Client: The site on this YdhG-like domain-containing protein from Gammaproteobacteria mixes acidic and nonpolar residues in a loop beside a helix. How does a nanobody cover the greasy parts without stranding the charges?

The target sequence is MSQQELDAWFAAVPVAQQSTLSALRELVKSLQSDVVEEFKWSRPCYSTARGLFCYLQSTRSHATLGFYHGASLVDPEDLLEGTGKEMRHVKVRDAAACASPAIKALLQQAASQ

The starting nanobody is EVQLVESGGGLVQAGGSLRLSCAASGSIVDIYQQGWYRQAPGKQRVVVASINVGGSTRYSNSVKGRFTISRDNAKNTVYLQMNSLKPEDTAVYYCWLLTKTGDLYWGQGTQVTVSS

Structure prediction before any mutation:
Amino acid sequence: MSQQELDAWFAAVPVAQQSTLSALRELVKSLQSDVVEEFKWSRPCYSTARGLFCYLQSTRSHATLGFYHGASLVDPEDLLEGTGKEMRHVKVRDAAACASPAIKALLQQAASQ
Amino acid sequence: EVQLVESGGGLVQAGGSLRLSCAASGSIVDIYQQGWYRQAPGKQRVVVASINVGGSTRYSNSVKGRFTISRDNAKNTVYLQMNSLKPEDTAVYYCWLLTKTGDLYWGQGTQVTVSS
């Protein structure tokens, strides 16, 4: 059920974003053995035993990596955007971002919250 | 694995200077970037300065021209020279080290207090 909705979502995003979102999906799932992927609020959401930590989104122009508790993350390259109390996001322009130590550091911190 | 030890914090008069040091020890890994962030009471953490292994530096606007980050490659030590200190610079300063695999380490922090 949830797996089929997730696969459909990744197949339906704009073609220009498909490799980027697929690479982000694999990176997030690889963070820890207990990462759970679910389809919620019309998007892929990720949690550990400690709770939800990130989500993927697709906009018209770019992929987005969202953080539910982004305000507390150390952000060495100032990648985080957003004005909410806790939530922040990173605009991700291509799959090469998944090799970025700064992106990995944000995800590793978020998964450990 | 990696331990970071800050030193050089303290109480200083406005207009004064301090030099923070951050020594890294433990399992040597491929360093990507090092730097400093600070956290004042009731505020979120903000990156103050960073330096990569190629020597490229970045500063927040609030410290540009007053603070200088430098790195001793041989000792894996990072310094923050803080000149023209202001009361708003009062915070706990943490050094951090980011590896090429995305592991982020930080120290226990050192208090900097700037009196008016």

Consultant: We can examine that through the mutants, comparing each with the parent, meaning the best design so far. All structures and binding outcomes here are predictions from modeled complexes, not measurements. Numbering runs sequentially along each chain, without an antibody scheme.

At the start, the binder's CDR1 residue Tyr32 hydrogen-bonds to target Glu77, while Arg58 in CDR2 pairs with target Asp78. Framework Tyr37 and the CDR3 residues Trp96, Leu98 and Leu104 together cover the target's Val74, Pro76, Pro101 and Gln109.

Client: What happens with Y32H, R58A, G102K and D103S together?

Consultant: Computed binding goes down sharply. The changes remove Tyr32, which also rests on target Pro101, and the Arg58 salt bridge, while altering two CDR3 residues beside the target helix. The mutant has no reliable docking position, and no single change can be blamed.

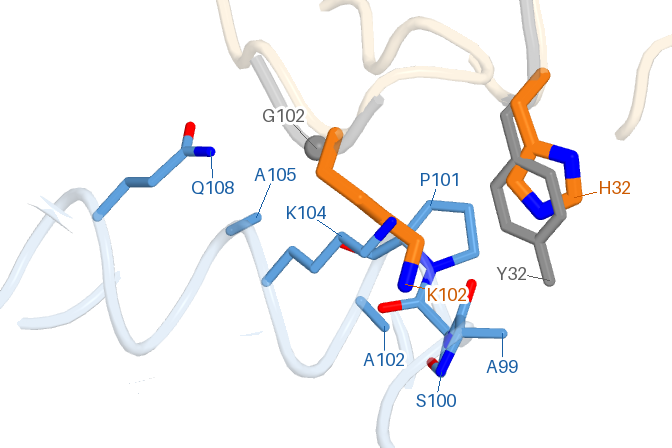
G102K and Y32H are overlaid on the parent's pose near target Pro101, Lys104 and Ala105, with old side chains gray, new ones orange and target residues blue. Throughout, dashed lines are the polar contacts of just the one model drawn; a bond that most other predictions lack is treated as absent in the text.

Client: What about Y32W alone?

Consultant: It is predicted to diminish binding. Tryptophan offers a broader ring but lacks tyrosine's hydroxyl, so losing the hydrogen bond to target Glu77 may be the cost in this parent. The placement is too uncertain to confirm that.

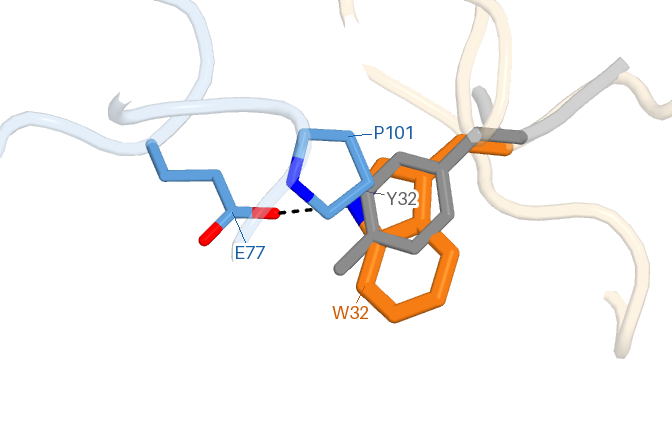
Y32W is shown with target Glu77 and Pro101.

Client: And Q33K, next door in CDR1?

Consultant: That is predicted to boost binding. The glutamine only brushes target Pro76 and Glu77, whereas lysine forms a salt bridge with Glu77. A long, positive side chain plausibly suits this acidic stretch of loop. The parent now carries Lys33.

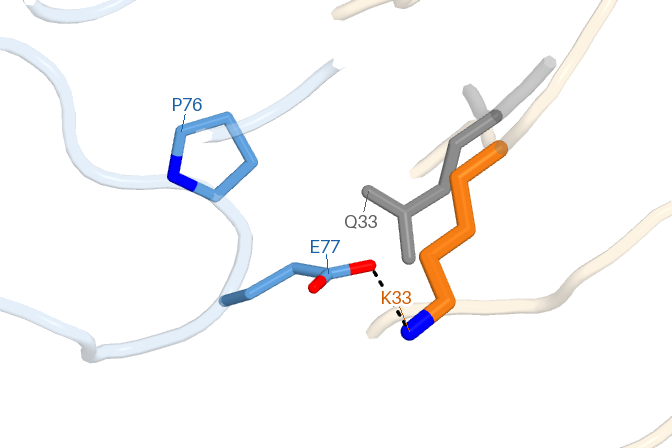
Q33K is shown with target Pro76 and Glu77.

Client: How does G102Y fare in CDR3?

Consultant: It scores far below the parent. The binder's Gly102 makes glancing contact with Pro101, Lys104, Ala105 and Gln108 of the target helix. With tyrosine there, no convincing complex emerges, perhaps because the ring needs more room than the helix leaves.

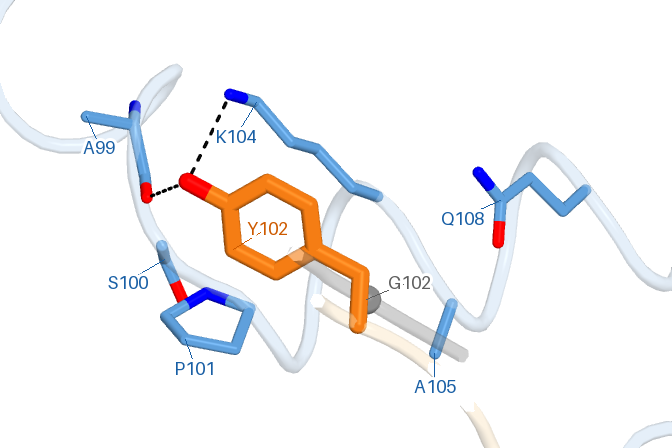
G102Y is shown with target Pro101, Lys104, Ala105 and Gln108.

Client: What does L104Y do, further along CDR3?

Consultant: Computed binding goes down. In this parent, the binder's Leu104 sits against target Val74 and Pro76. Tyrosine keeps Pro76 and reaches Ala105 but gives up Val74. Framework Val47 gains contact with target Pro76, yet the binder loses Tyr32's hydrogen bond to Glu77, Tyr37's contact with Val74 and Leu98's with Pro76. The larger ring seems to shift the whole fit.

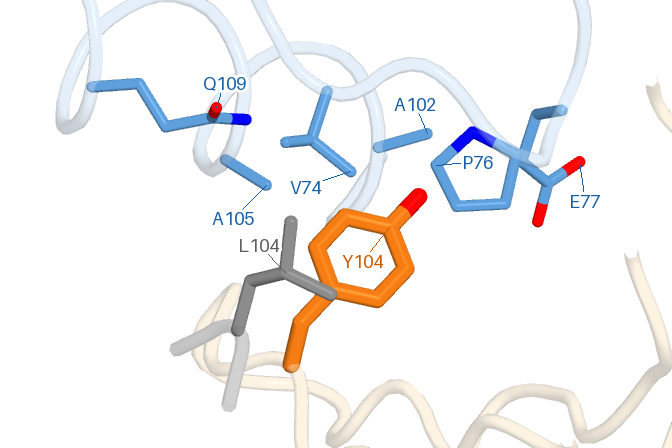
L104Y is shown with target Val74, Pro76 and Ala105.

Client: Suppose we combine R58Y, L98D, D103E and L104F?

Consultant: The set is predicted to be strongly deleterious, and its position on the target is unclear. It removes the Arg58 salt bridge, enlarges Leu104, and puts a charge where Leu98 covers target Pro76 and Pro101. Burying aspartate against prolines is chemically unfavorable, though its share of the loss is unknown.

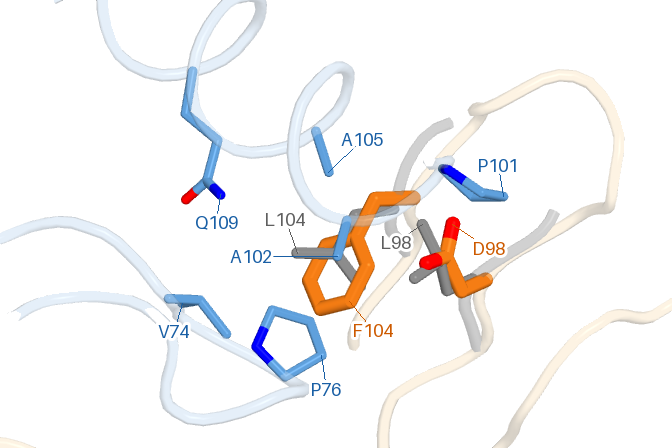
L98D and L104F are overlaid on the parent's pose near target Val74, Pro76 and Pro101.

Client: What is the prediction for G102P?

Consultant: A large drop in computed binding, with no dependable placement. Proline adds bulk where glycine skims the target helix, and it restricts the backbone. Either could disturb this part of CDR3.

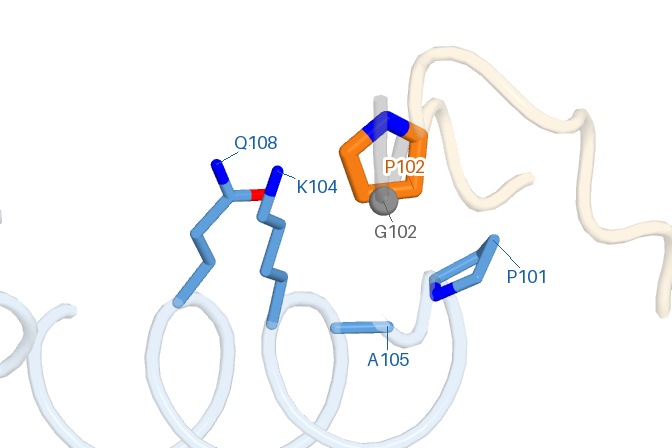
G102P is shown with target Pro101, Lys104, Ala105 and Gln108.

Client: And K33R, L98P, T99P and G102M as a group?

Consultant: They score far below the parent. Arginine keeps the charge that pairs with target Glu77, but consecutive prolines may reshape CDR3 where it meets target Pro76 and Pro101. Gly102 is also replaced. The model finds no settled arrangement, so the causes stay entangled.

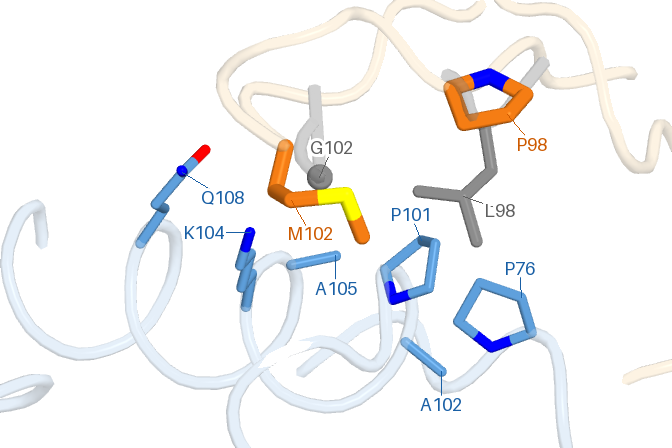
G102M and L98P are overlaid on the parent's pose near target Pro76, Pro101 and Ala105.

Client: How about K33S, L98V, T99E and G102Y?

Consultant: This mutant is predicted to diminish binding greatly, and it docks unconvincingly. Serine cannot make the salt bridge to target Glu77, and valine has less reach toward the target prolines. G102Y gives a large predicted loss alone, so we learn little about the other changes.

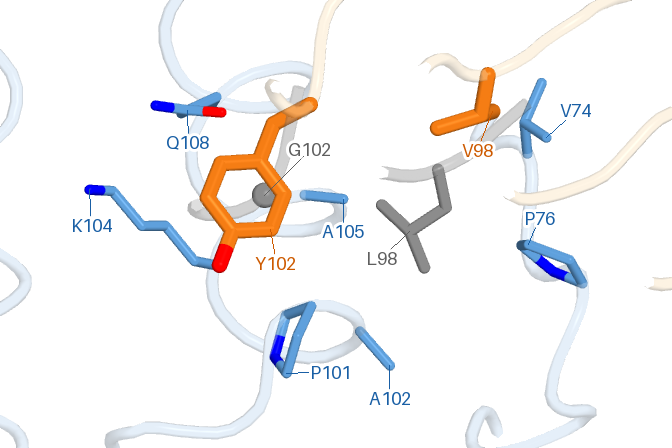
G102Y and L98V are shown with target Pro76, Pro101 and Ala105.

Client: What comes of L104W?

Consultant: Computed binding falls steeply. Leucine's contacts with target Val74 and Pro76 give way to an uncertain complex. Taken with tyrosine, this suggests that the spot accommodates a branched aliphatic side chain more readily than a large ring.

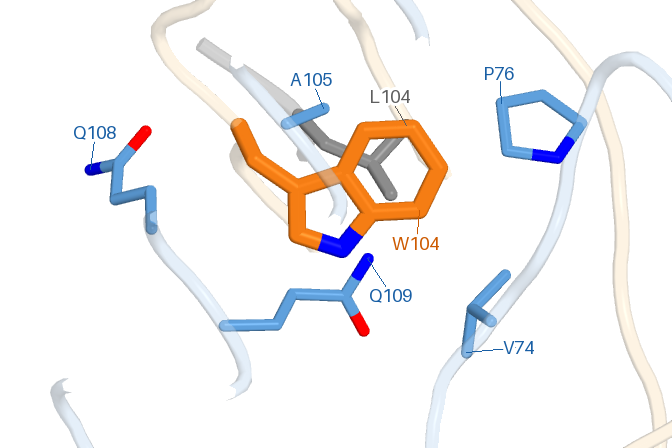
L104W is shown with target Val74, Pro76 and Ala105.

Client: What about R58V in CDR2?

Consultant: It is predicted to be neutral. Arginine lies against target Asp78 and forms a salt bridge with it, while valine makes no lasting contact. The contacts don't explain why this costs so little, although water may weaken an exposed ion pair. The parent keeps Arg58.

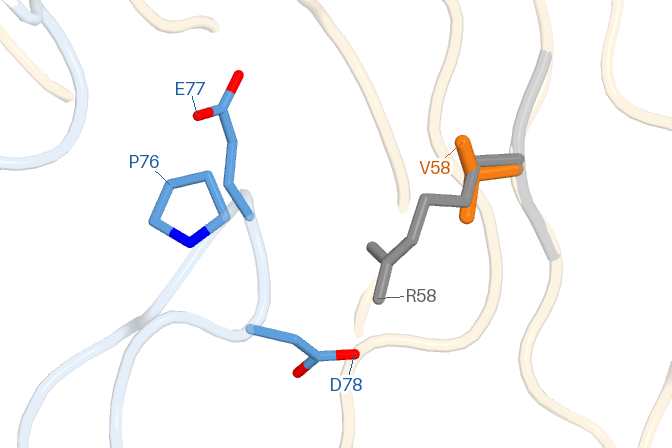
R58V is shown with target Pro76, Glu77 and Asp78.

Client: Where do Y32F, K100R, G102K and L104I land together?

Consultant: Far below the parent in predicted binding, without a trustworthy pose. Phenylalanine cannot hydrogen-bond to target Glu77, and isoleucine alters the shape presented to Val74 and Pro76. Lysine in place of the binder's Gly102 adds bulk and positive charge near target Lys104. That looks suspect, but it isn't isolated here.

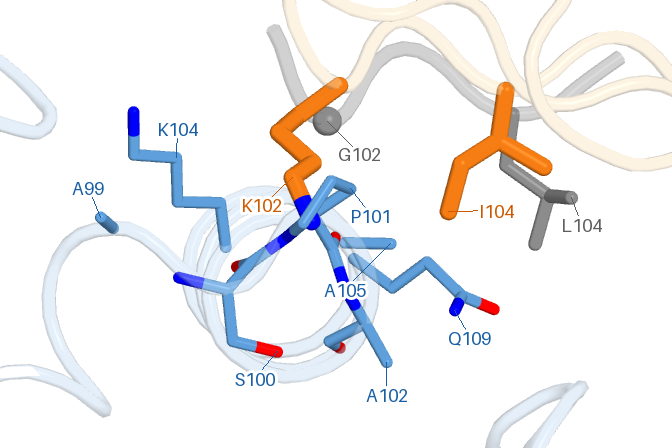
G102K and L104I are overlaid on the parent's pose near target Pro101, Lys104 and Ala105.

Client: And G102A by itself?

Consultant: It is predicted to be deleterious, though less so than tyrosine or proline. Alanine presses on target Pro101 and Lys104, which glycine only grazes. Closer contact is therefore no guarantee of a gain. Even a methyl group may crowd the helix, or CDR3 may need a backbone shape that favors glycine.

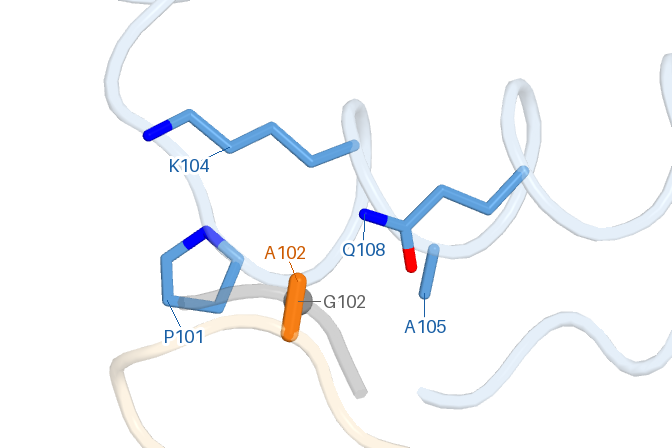
G102A is shown with target Pro101, Lys104, Ala105 and Gln108.

Client: What does Y32W do in the current parent?

Consultant: Here computed binding goes up. Tryptophan loses the hydrogen bond to target Glu77 but still lies against Glu77 and Pro101, and extends to target Ala102. Framework Val47 gains contact with target Pro76 and Asp78, and the backbone of binder Thr101 hydrogen-bonds to target Gln108, while Leu98 leaves Pro76.

The only difference from the earlier Y32W mutant is Lys33. With lysine pairing with Glu77, the hydroxyl may become dispensable, letting the broader ring pay off. Trp32 joins the parent.

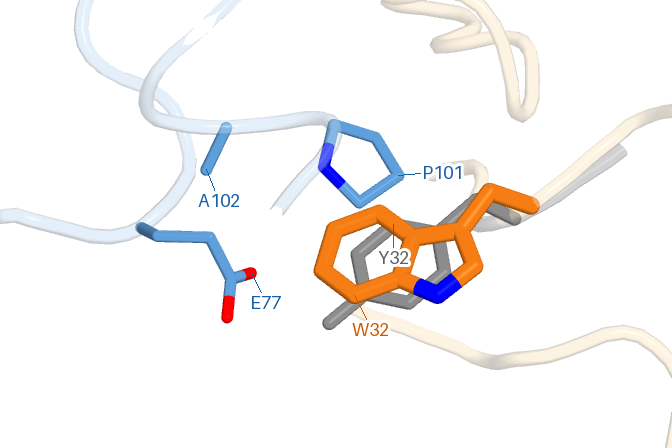
Y32W is shown with target Glu77, Pro101 and Ala102.

Client: How do D30N, N52S, T99L and K100E perform together?

Consultant: They are predicted to be beneficial, though the contacts don't show why. Binder positions 30 in CDR1 and 52 in CDR2 have no persistent target contact before or after. In CDR3, position 99 still just brushes target Pro101, and position 100 brushes Pro101 and Lys104. Glutamate may suit that nearby positive charge better than lysine does, but no change can take individual credit. All four carry forward.

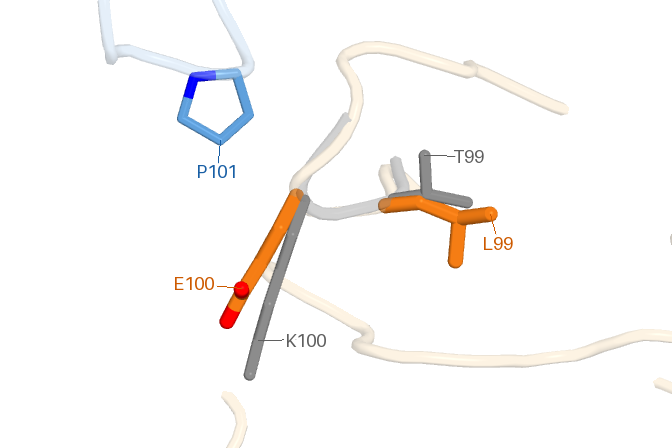
K100E and T99L are shown with target Pro101.

Client: What follows from W32K, R58N, T101W and D103N?

Consultant: Computed binding goes down a long way, and the docking becomes unreliable. The mutant loses the ring covering target Glu77, Pro101 and Ala102, along with Arg58, which in this parent pairs with Glu77. It also adds bulk where the binder's backbone bonds to target Gln108. Any of these might contribute.

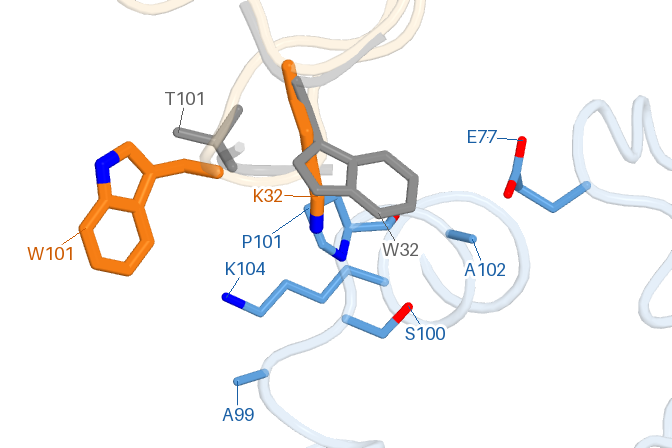
W32K and T101W are overlaid on the parent's pose near target Glu77, Pro101 and Ala102.

Client: And T101S in CDR3?

Consultant: It scores level with the parent. The hydrogen bond to target Gln108 comes from the binder's backbone, and serine preserves it. Threonine's extra methyl apparently matters little, and Thr101 stays.

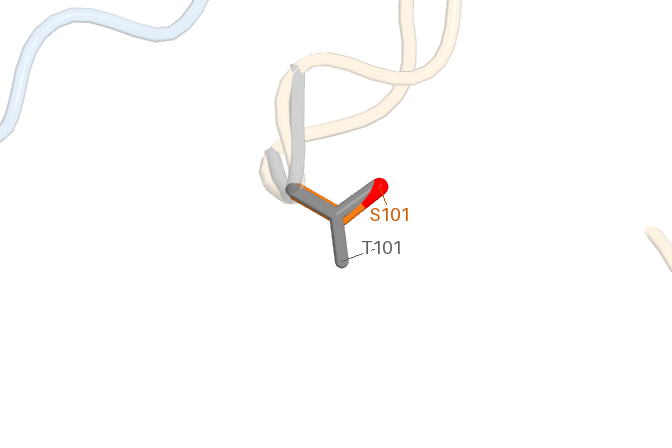
T101S is shown with no target residue close enough to draw.

Client: What is the effect of E100V?

Consultant: Computed binding is about unchanged. Valine skims target Pro101 and Lys104 as glutamate does, although binder Val47 loses contact with target Asp78. A negative charge here thus seems unnecessary, which weakens the idea that attraction to Lys104 explains the earlier gain. Glu100 remains.

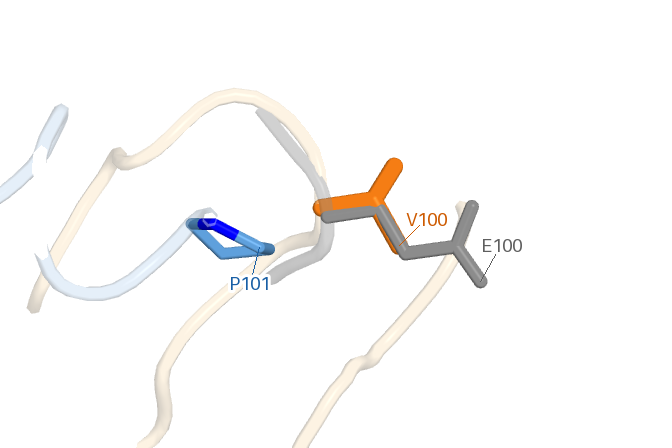
E100V is shown with target Pro101.

Client: How does G102N compare?

Consultant: It is predicted to diminish binding severely, leaving no well-defined complex in place of glycine's light touch on the target helix. Asparagine can often adopt glycine-like backbone shapes, so limited space is a plausible explanation, and one that fits the other replacements too.

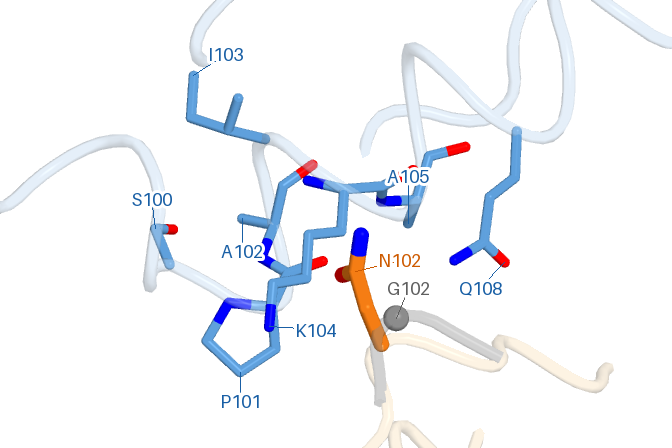
G102N is overlaid on the parent's pose near target Pro101, Lys104, Ala105 and Gln108.

Client: Which design is best overall?

Consultant: The one carrying D30N, Y32W, Q33K, N52S, T99L and K100E. It scores far above the start in predicted binding, although confidence in its modeled interface is only moderate.

Its sequence is EVQLVESGGGLVQAGGSLRLSCAASGSIVNIWKQGWYRQAPGKQRVVVASISVGGSTRYSNSVKGRFTISRDNAKNTVYLQMNSLKPEDTAVYYCWLLLETGDLYWGQGTQVTVSS

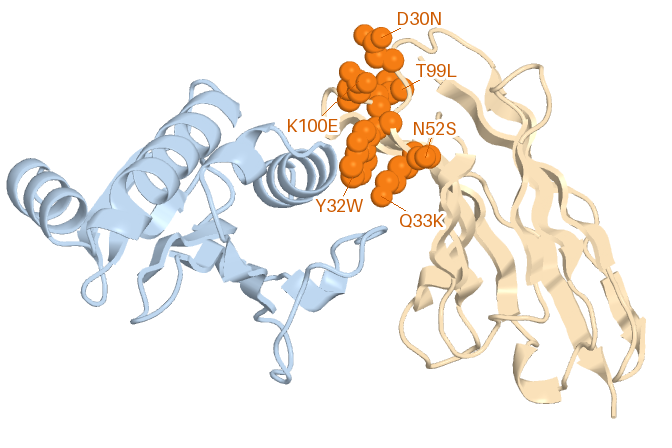
The whole final complex shows the target in pale blue and the binder in pale orange, with side chains that differ from the start as orange spheres.

Client: So what does this target want from a binder?

Consultant: The predictions favor a positive side chain at binder position 33, where lysine pairs with target Glu77. With that in place, they favor tryptophan at 32, spanning target Glu77, Pro101 and Ala102. Arg58 also reaches Glu77, though it appears replaceable in an earlier parent.

The target's Val74 and Pro76 are covered by the binder's Tyr37, Val47, Trp96, Leu104 and Trp106, while Leu98 rests on target Pro101. Of these, only Leu104 is varied alone, and leucine is preferred to tyrosine or tryptophan. Binder positions 100 and 101 tolerate the modest swaps tried, with the latter bonding to target Gln108 through its backbone.

Above all, the predictions favor keeping the binder's Gly102, avoiding even a small side chain where CDR3 passes the target helix.